Reading the interface of a minibinder for a DUF3598 protein

The target is a DUF3598 domain-containing protein from Cyanophyceae, or possibly one domain of it: MAHSFLLEAGNWTIQGYLLKRHEQPIIVRGQTAVVWKGENWFTISTQLVLDNNTEPEIQYKYRGHLDSNEKYYTYILKHSVLGNIEGEGWIGQQSIIQCYWVVGATRRHTGFDHYYRLNENTYHLSSAILAGHHLGNTMEATLKRQI

The starting minibinder has 77 residues: DEDVEFYYLLGDIAEAILEALKYMKNSPLAKKFAKGDYKILKEDLKYIEENIDDEELKKMYRDLIKEYKDLIKEMEQ

The predicted pose of the binder on its target:
Amino acid sequence: MAHSFLLEAGNWTIQGYLLKRHEQPIIVRGQTAVVWKGENWFTISTQLVLDNNTEPEIQYKYRGHLDSNEKYYTYILKHSVLGNIEGEGWIGQQSIIQCYWVVGATRRHTGFDHYYRLNENTYHLSSAILAGHHLGNTMEATLKRQI
Amino acid sequence: DEDVEFYYLLGDIAEAILEALKYMKNSPLAKKFAKGDYKILKEDLKYIEENIDDEELKKMYRDLIKEYKDLIKEMEQ
Repeated sequence: MAHSFLLEAGNWTIQGYLLKRHEQPIIVRGQTAVVWKGENWFTISTQLVLDNNTEPEIQYKYRGHLDSNEKYYTYILKHSVLGNIEGEGWIGQQSIIQCYWVVGATRRHTGFDHYYRLNENTYHLSSAILAGHHLGNTMEATLKRQI
Repeated sequence: DEDVEFYYLLGDIAEAILEALKYMKNSPLAKKFAKGDYKILKEDLKYIEENIDDEELKKMYRDLIKEYKDLIKEMEQ
């Protein structure tokens, strides 16, 4: 079964928790839109709001390119907090796994996102950011397709 | 009307990606994406010129296309 998230245009809600070292979990809510243009090009726009009223909205603006085998993609991301990002992803049978790195930072940040398909309308996201070899922020969230 | 908002959103994203690509212009990935975005923007402008009566939106896309073209030239040196 093909993935409904990412591989099809659509709109999704995001709800979960951002986990920071030495802090209480922060409720995260948001939405993401996937748009396909051209042959194998996709665009993603994501807005995340942290329910602590102290941090600004996080915005991701993605351009991605799906390889002809439809199992591998690369992307460029403008992240409102992290800056400019290059990444790649692999599309498996049950999961989409991507990793990325922040470009030009003195201290290299990398990240890892695991989207696990629960059903055709629901994915679970597990996400981690690493600063060097140290674990940074993590996120766990549910993505639900808007109909 | 919702076409207008949709294409403003896509334009904003293309502008953000352009900024990122300028920062990483030595990357082979960035060159690929600059060329891909350039092609998509030209197709979008054609649709906008044929179907949308918003001169500000047309100018935005013309400006973006020019910037992408200039970036590609720079990357190919």

The site is mostly beta strands, where the target's Val35, Trp41 and Ile76 lie among polar residues such as Lys61, Arg63, His65, Lys78 and Glu86. Two binder helices rest across it. Every structure and outcome here is computed, and none was measured. Mutations are always in the binder, and each design is compared with the working design, the best so far, beginning with the starting sequence.

Do A14E and E19Q hurt or help binding? They are predicted to hurt badly. In the first helix, Glu14 gains a salt bridge to the target's Arg63, which alanine only grazed, while neutral Gln19 gives up the bridge to the target's Lys78. Trading one bridge for another does not obviously explain so large a drop.

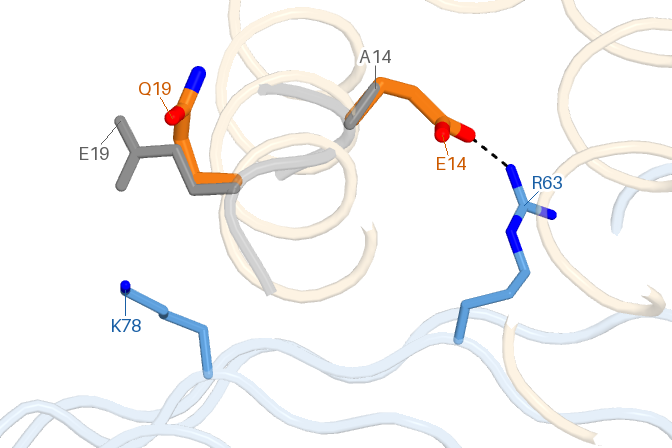
E19Q and A14E beside the target's Arg63 and Lys78, with old side chains gray, new ones orange and target residues blue. Here and below, any dashes link polar atoms that lie close in one sampled model; the text goes by what most predictions agree on, which may be fewer bonds.

Do I13Q and A16Q improve or worsen binding? They worsen it greatly in the prediction, leaving no reliable bound structure. The binder's Ile13 sits against the target's Thr43 and Lys61, and Ala16 against Lys61 and Lys78. Polar glutamines may fit poorly against the hydrocarbon stems of those lysines.

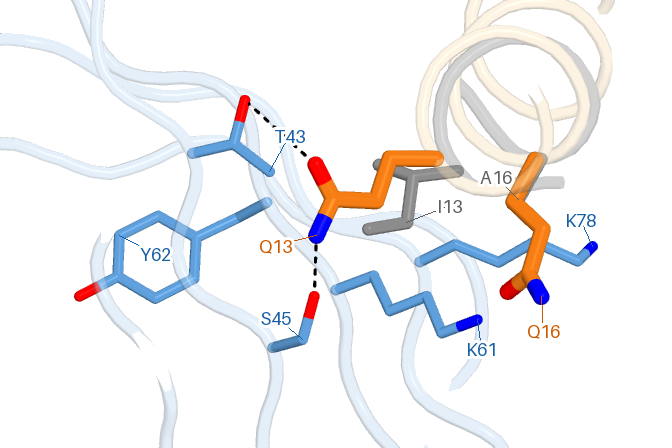
I13Q and A16Q with the target's Thr43, Lys61 and Lys78.

What would you expect from F33L with I40M? Expect much weaker binding, with no dependable placement of the binder. Its Phe33, in the second helix, nestles among the target's Trp41, Arg63 to His65, and Thr74 to Ile76, while its Ile40 meets the target's Lys37 and Trp41. Leucine may underfill the ring's space, though methionine could contribute too.

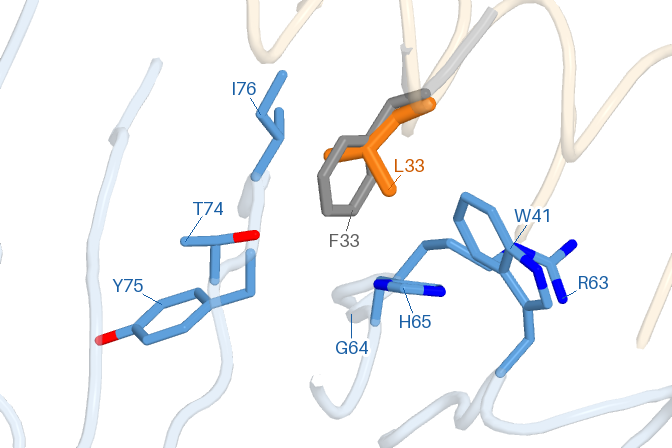
F33L among the target's Trp41, Arg63, His65 and Ile76.

True or false: E19R and F33N weaken the binder? True, the predicted loss is large and the binding position uncertain. Arg19 would bring a positive charge toward the target's Lys78, and Asn33 swaps a broad nonpolar ring for a small amide. Either could be costly.

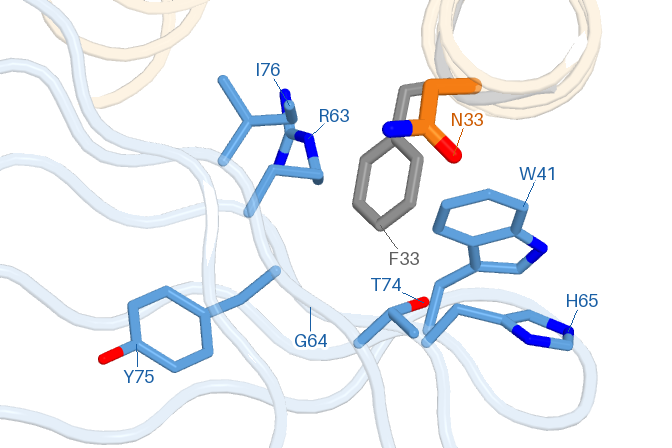
F33N, laid onto the earlier pose, with the target's Trp41, Arg63 and Ile76.

Do M24I and K32F help or hurt? They hurt predicted binding. At the end of the first helix, Ile24 keeps methionine's contacts with the target's Ile76, Glu86 and Val103 but loses Asn84. Phe32 leans on the target's Trp41 and His65, without lysine's hydrogen bond to the histidine. Both give something up, and their effects cannot be separated here.

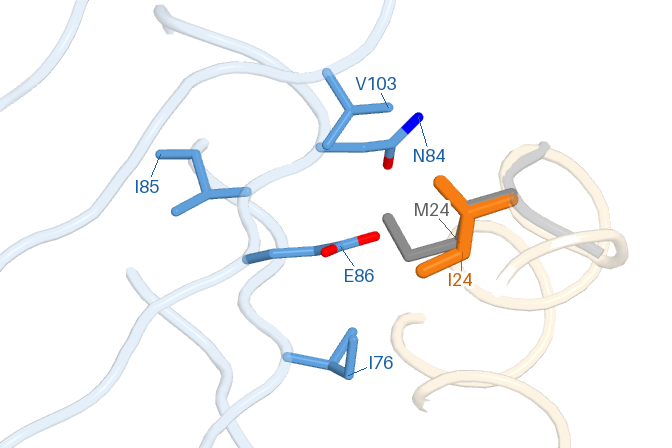
M24I near the target's Ile76, Asn84, Glu86 and Val103.

Is binding improved or worsened by S27A with F33L? It is predicted to be far worse, and no trustworthy complex emerges. Alanine cannot make the hydrogen bond from the binder's loop residue Ser27 to the target's Glu86. F33L has now fared badly with different partners, which casts suspicion on losing the ring.

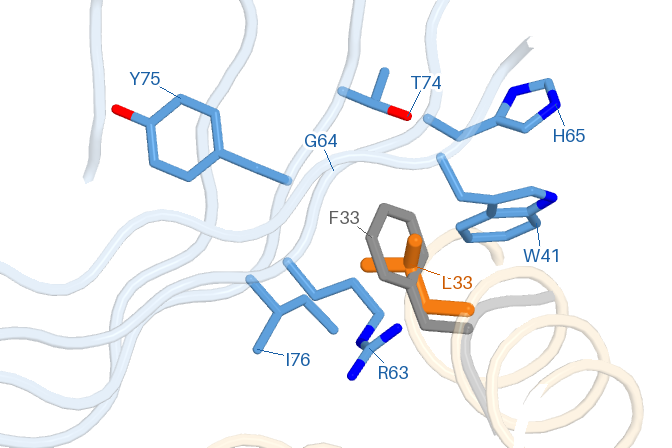
F33L with the target's Trp41, Gly64, Tyr75 and Ile76.

What should we expect from Y7W and A14R? Probably much weaker binding, with the binder's placement unresolved. The original residues only brush the target, Tyr7 at Lys37 and Ala14 at Arg63. Arg14 might repel that arginine, but glutamate here also accompanied a large drop, so added bulk is another candidate.

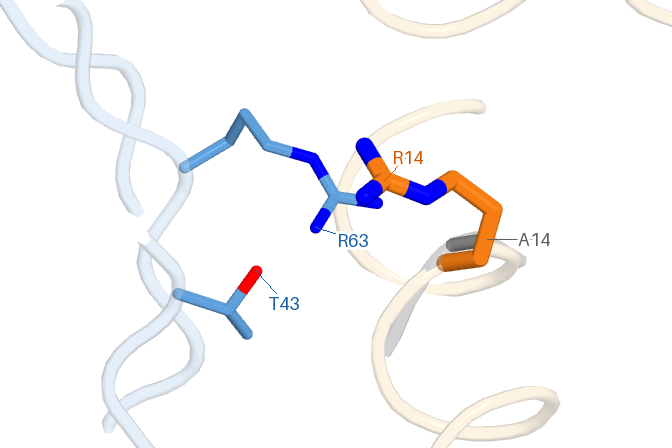
A14R, laid onto the earlier pose, near the target's Thr43 and Arg63.

Is it true that D12A and E19Q weaken binding? Yes, according to the prediction. Asp12 lightly touched the target's Lys61 and Glu19 paired with its Lys78, and neither replacement keeps a steady contact. Removing both negative charges may reduce attraction to this lysine-rich edge.

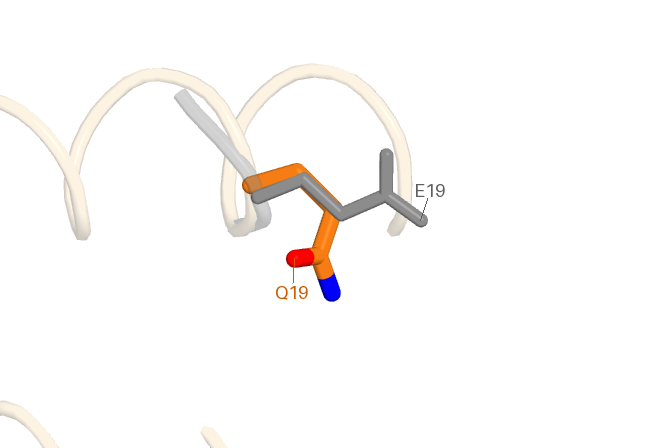
E19Q, with the old binder laid onto the new pose and no target residue close enough to draw.

Do M24I and F33M hurt or help? They hurt considerably in the model. Ile24 again misses the target's Asn84. Met33 still reaches the target's Trp41, Gly64 and Thr74 to Ile76, but loses Arg63 and His65. A flexible chain seems unable to cover the same surface as a flat ring, although M24I may share the blame.

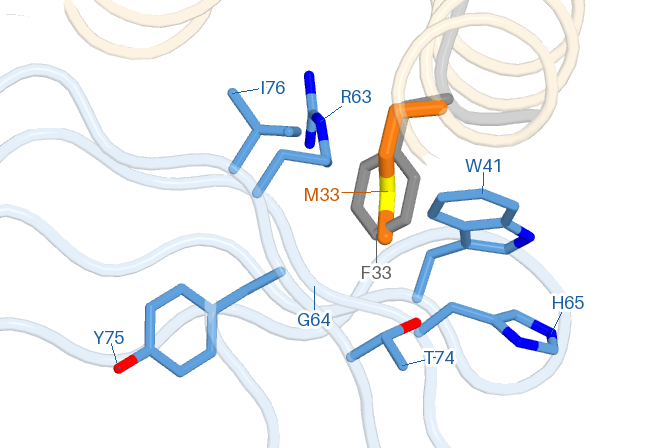
F33M among the target's Trp41, Arg63, His65 and Ile76.

Do Y23Q and S27V improve or worsen binding? Neither, as the prediction looks neutral. Tyr23 rested against the target's Asn84 and Gly104, whereas Gln23 hydrogen bonds to Asn84. Val27 loses serine's bond to the target's Glu86, and the binder's Met24 and Leu29 shed some contact. This end of the interface appears tolerant.

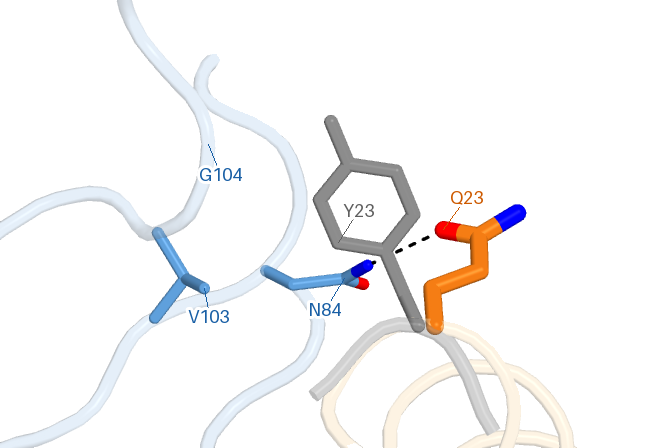
Y23Q near the target's Asn84, Val103 and Gly104.

What would you expect from E19D with A20V? Expect stronger binding, probably. Asp19 preserves the salt bridge to the target's Lys78. Ala20 met only the target's Asn84, while valine also reaches Ile76 and Lys78, plausibly filling spare room. The pair comes out ahead even though the binder's Met24 loses the target's Asn84 and Ser27 loses its hydrogen bond. Both mutations enter the working design.

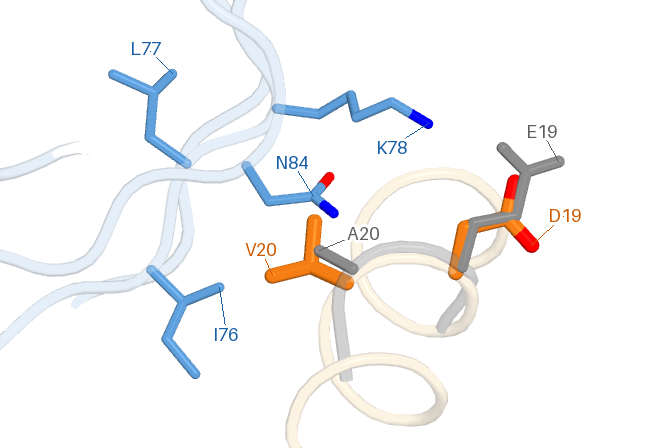
A20V and E19D beside the target's Ile76, Lys78 and Asn84.

True or false: I13V and K32F make a weaker binder? False, predicted binding barely shifts. Val13 retains the target's Thr43 and Lys61, and Phe32 again exchanges a hydrogen bond for contact with the target's Trp41. The binder's Leu9 and Leu10 gain contacts, while Leu29 loses the target's Thr74. The working design stays as it is.

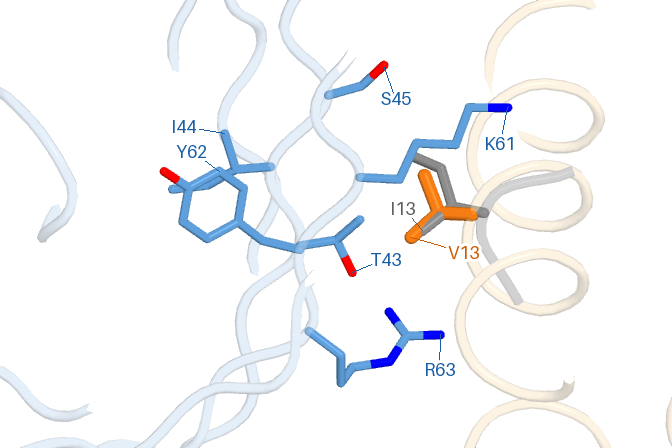
I13V with the target's Thr43, Lys61 and Arg63.

Do L9M and I13V help or hurt? They help, by the prediction. Met9 settles against the target's Ser45, which leucine only skimmed, and Val13 keeps isoleucine's partners. The binder's Leu10 engages the target's Val35 and Thr43, although Asp19 loses its salt bridge. I13V was part of a neutral pair before, so methionine's longer reach may make the difference. Both mutations are carried forward.

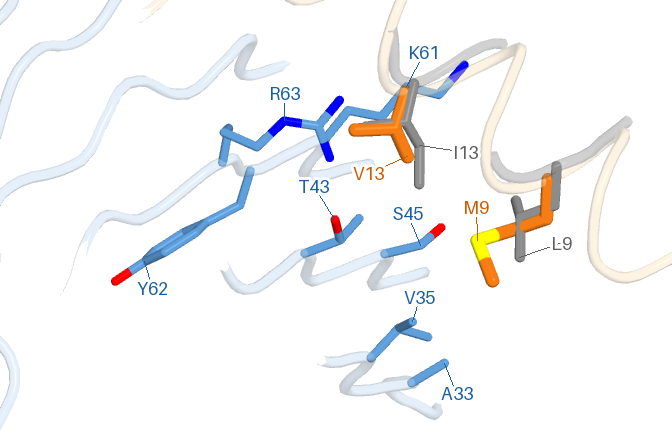
I13V and L9M near the target's Val35, Thr43, Ser45 and Lys61.

Do D19E and L29K improve or worsen binding? Neither, it is predicted to stay about level. Glu19 restores the bridge to the target's Lys78. Lys29 gives up leucine's packing against the target's Thr74 and Ile76, but forms a salt bridge with Glu86 and hydrogen bonds to the backbone of Tyr75 and Gly87. The polar gains may just offset the lost packing.

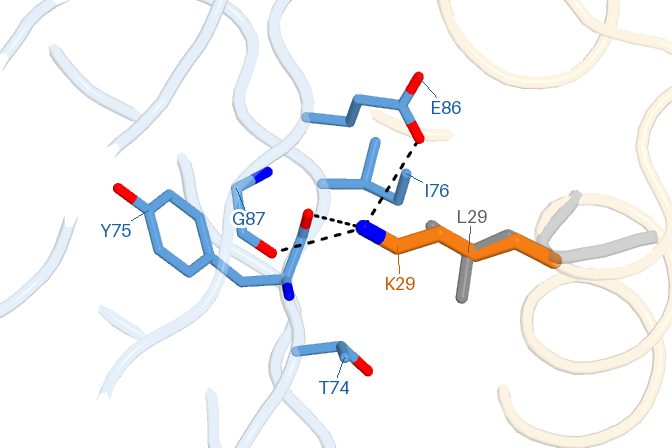
L29K with the target's Tyr75, Ile76, Glu86 and Gly87.

What should we expect from Y23E with L29K? Expect roughly unchanged binding. Glu23 keeps tyrosine's contact with the target's Val103, loses Gly104 and hydrogen bonds to Asn84. Lys29 repeats its salt bridge and backbone bonds. Both positions seem to accept charged side chains, and the working design is unchanged.

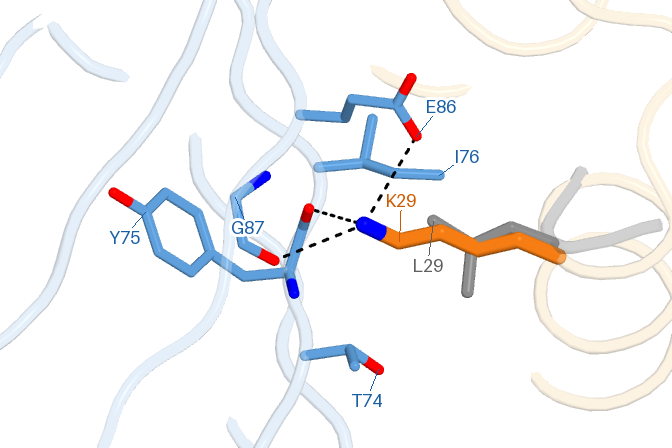
L29K near the target's Thr74, Tyr75, Glu86 and Gly87.

Is it true that D12E and A16Y weaken binding? Yes, and the predicted drop is large. Glu12 makes fuller contact with the target's Lys61, Tyr16 meets Lys61 and Lys78 as alanine did, and the binder's Leu10 loses the target's Thr43. These contacts explain little. Since glutamine at 16 also accompanied a large loss, space there may be tight.

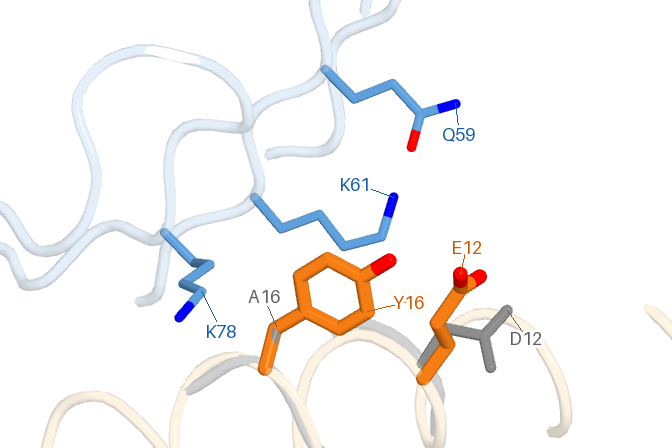
A16Y and D12E beside the target's Gln59, Lys61 and Lys78.

Do F6L and D19E hurt or help? Neither, in the model. Near the start of the first helix, Leu6 only grazes the target's Val35, where phenylalanine sat firmly. Glu19, like aspartate, makes only glancing contact with the target's Lys78. This peripheral ring appears replaceable.

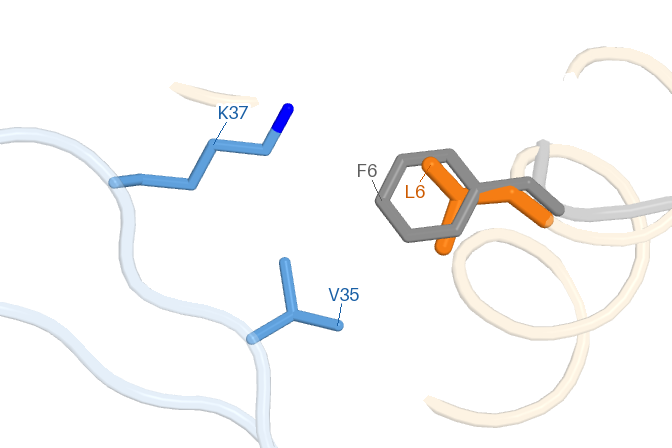
F6L near the target's Val35 and Lys37.

Do K32R and F33I improve or worsen binding? They worsen it sharply in the prediction. Arg32 leaves the target's His65 for Trp41. Ile33 holds the target's Trp41, Arg63 and Ile76 but loses Gly64, His65, Thr74 and Tyr75. As with the other replacements for Phe33, the missing ring is a likely cause.

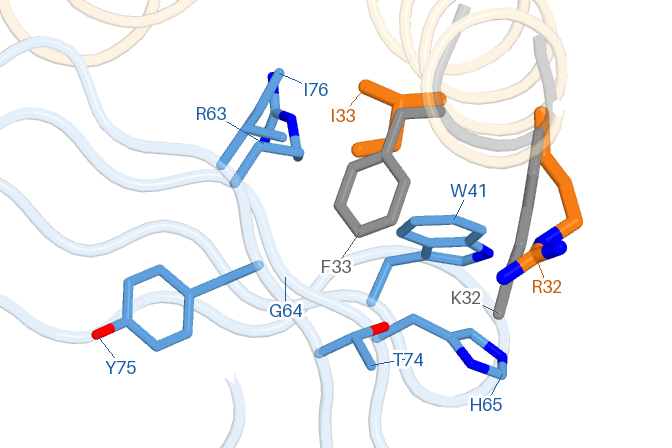
F33I and K32R among the target's Trp41, Arg63, His65 and Ile76.

What would you expect from V20Y with K32Y? Expect far weaker binding. Tyr20 loses the target's Lys78 while reaching Ile85 and hydrogen bonding to Glu86. Tyr32 keeps a hydrogen bond to the target's His65 and adds Trp41. Meanwhile the binder's Ile17, Met24 and Leu29 each lose contact with a neighbor on the target, suggesting that the extra bulk unseats the helices.

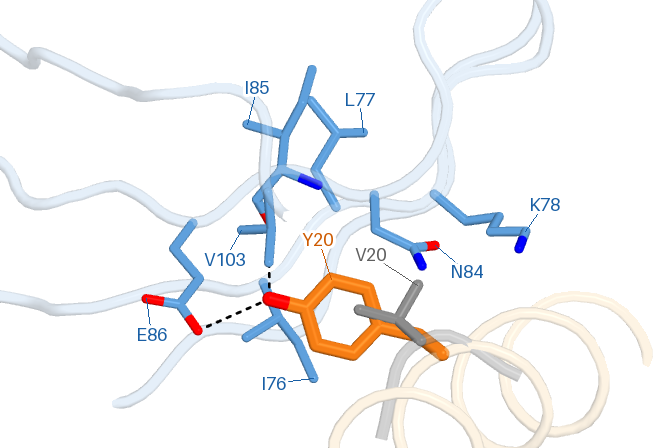
V20Y with the target's Ile76, Lys78, Ile85 and Glu86.

The best design overall carries L9M, I13V, E19D and A20V. It has a confidently modelled interface and is predicted to bind far better than the start: DEDVEFYYMLGDVAEAILDVLKYMKNSPLAKKFAKGDYKILKEDLKYIEENIDDEELKKMYRDLIKEYKDLIKEMEQ

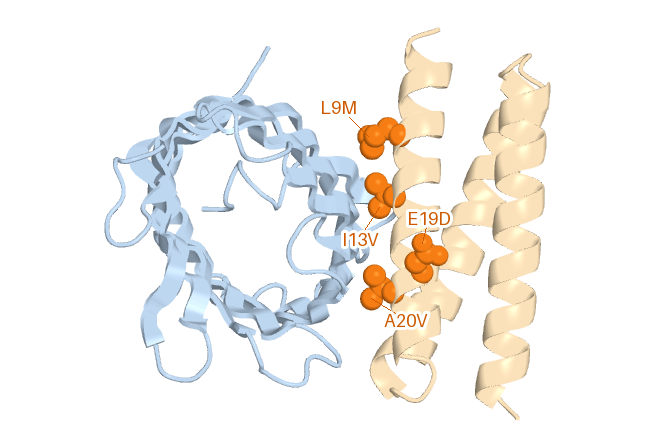
The final complex, with the target pale blue, the binder pale orange and the mutated side chains as orange spheres.

The predictions favor a close, largely nonpolar fit across this target's strands. The clearest preference is for phenylalanine at binder position 33, between the target's Trp41, Arg63, His65 and Ile76. Every design replacing it fares much worse, though each carries a second mutation. Along the first helix, the favored set is methionine at 9, valine or isoleucine at 13, alanine at 14 and 16, valine at 20 and methionine at 24. The binder's Leu10 and Ile17 add packing, and its Asp37 and Asp44 pair with the target's Arg63 and Lys37, but none of these was varied.

The predictions also lean toward an acidic residue at binder position 19, even though its salt bridge comes and goes, and allow more freedom at 6, 23, 27 and 29. They argue against glutamine at 13, bulky side chains at 14, 16 and 20, and counting on a new hydrogen bond or salt bridge to make up for a poorer fit.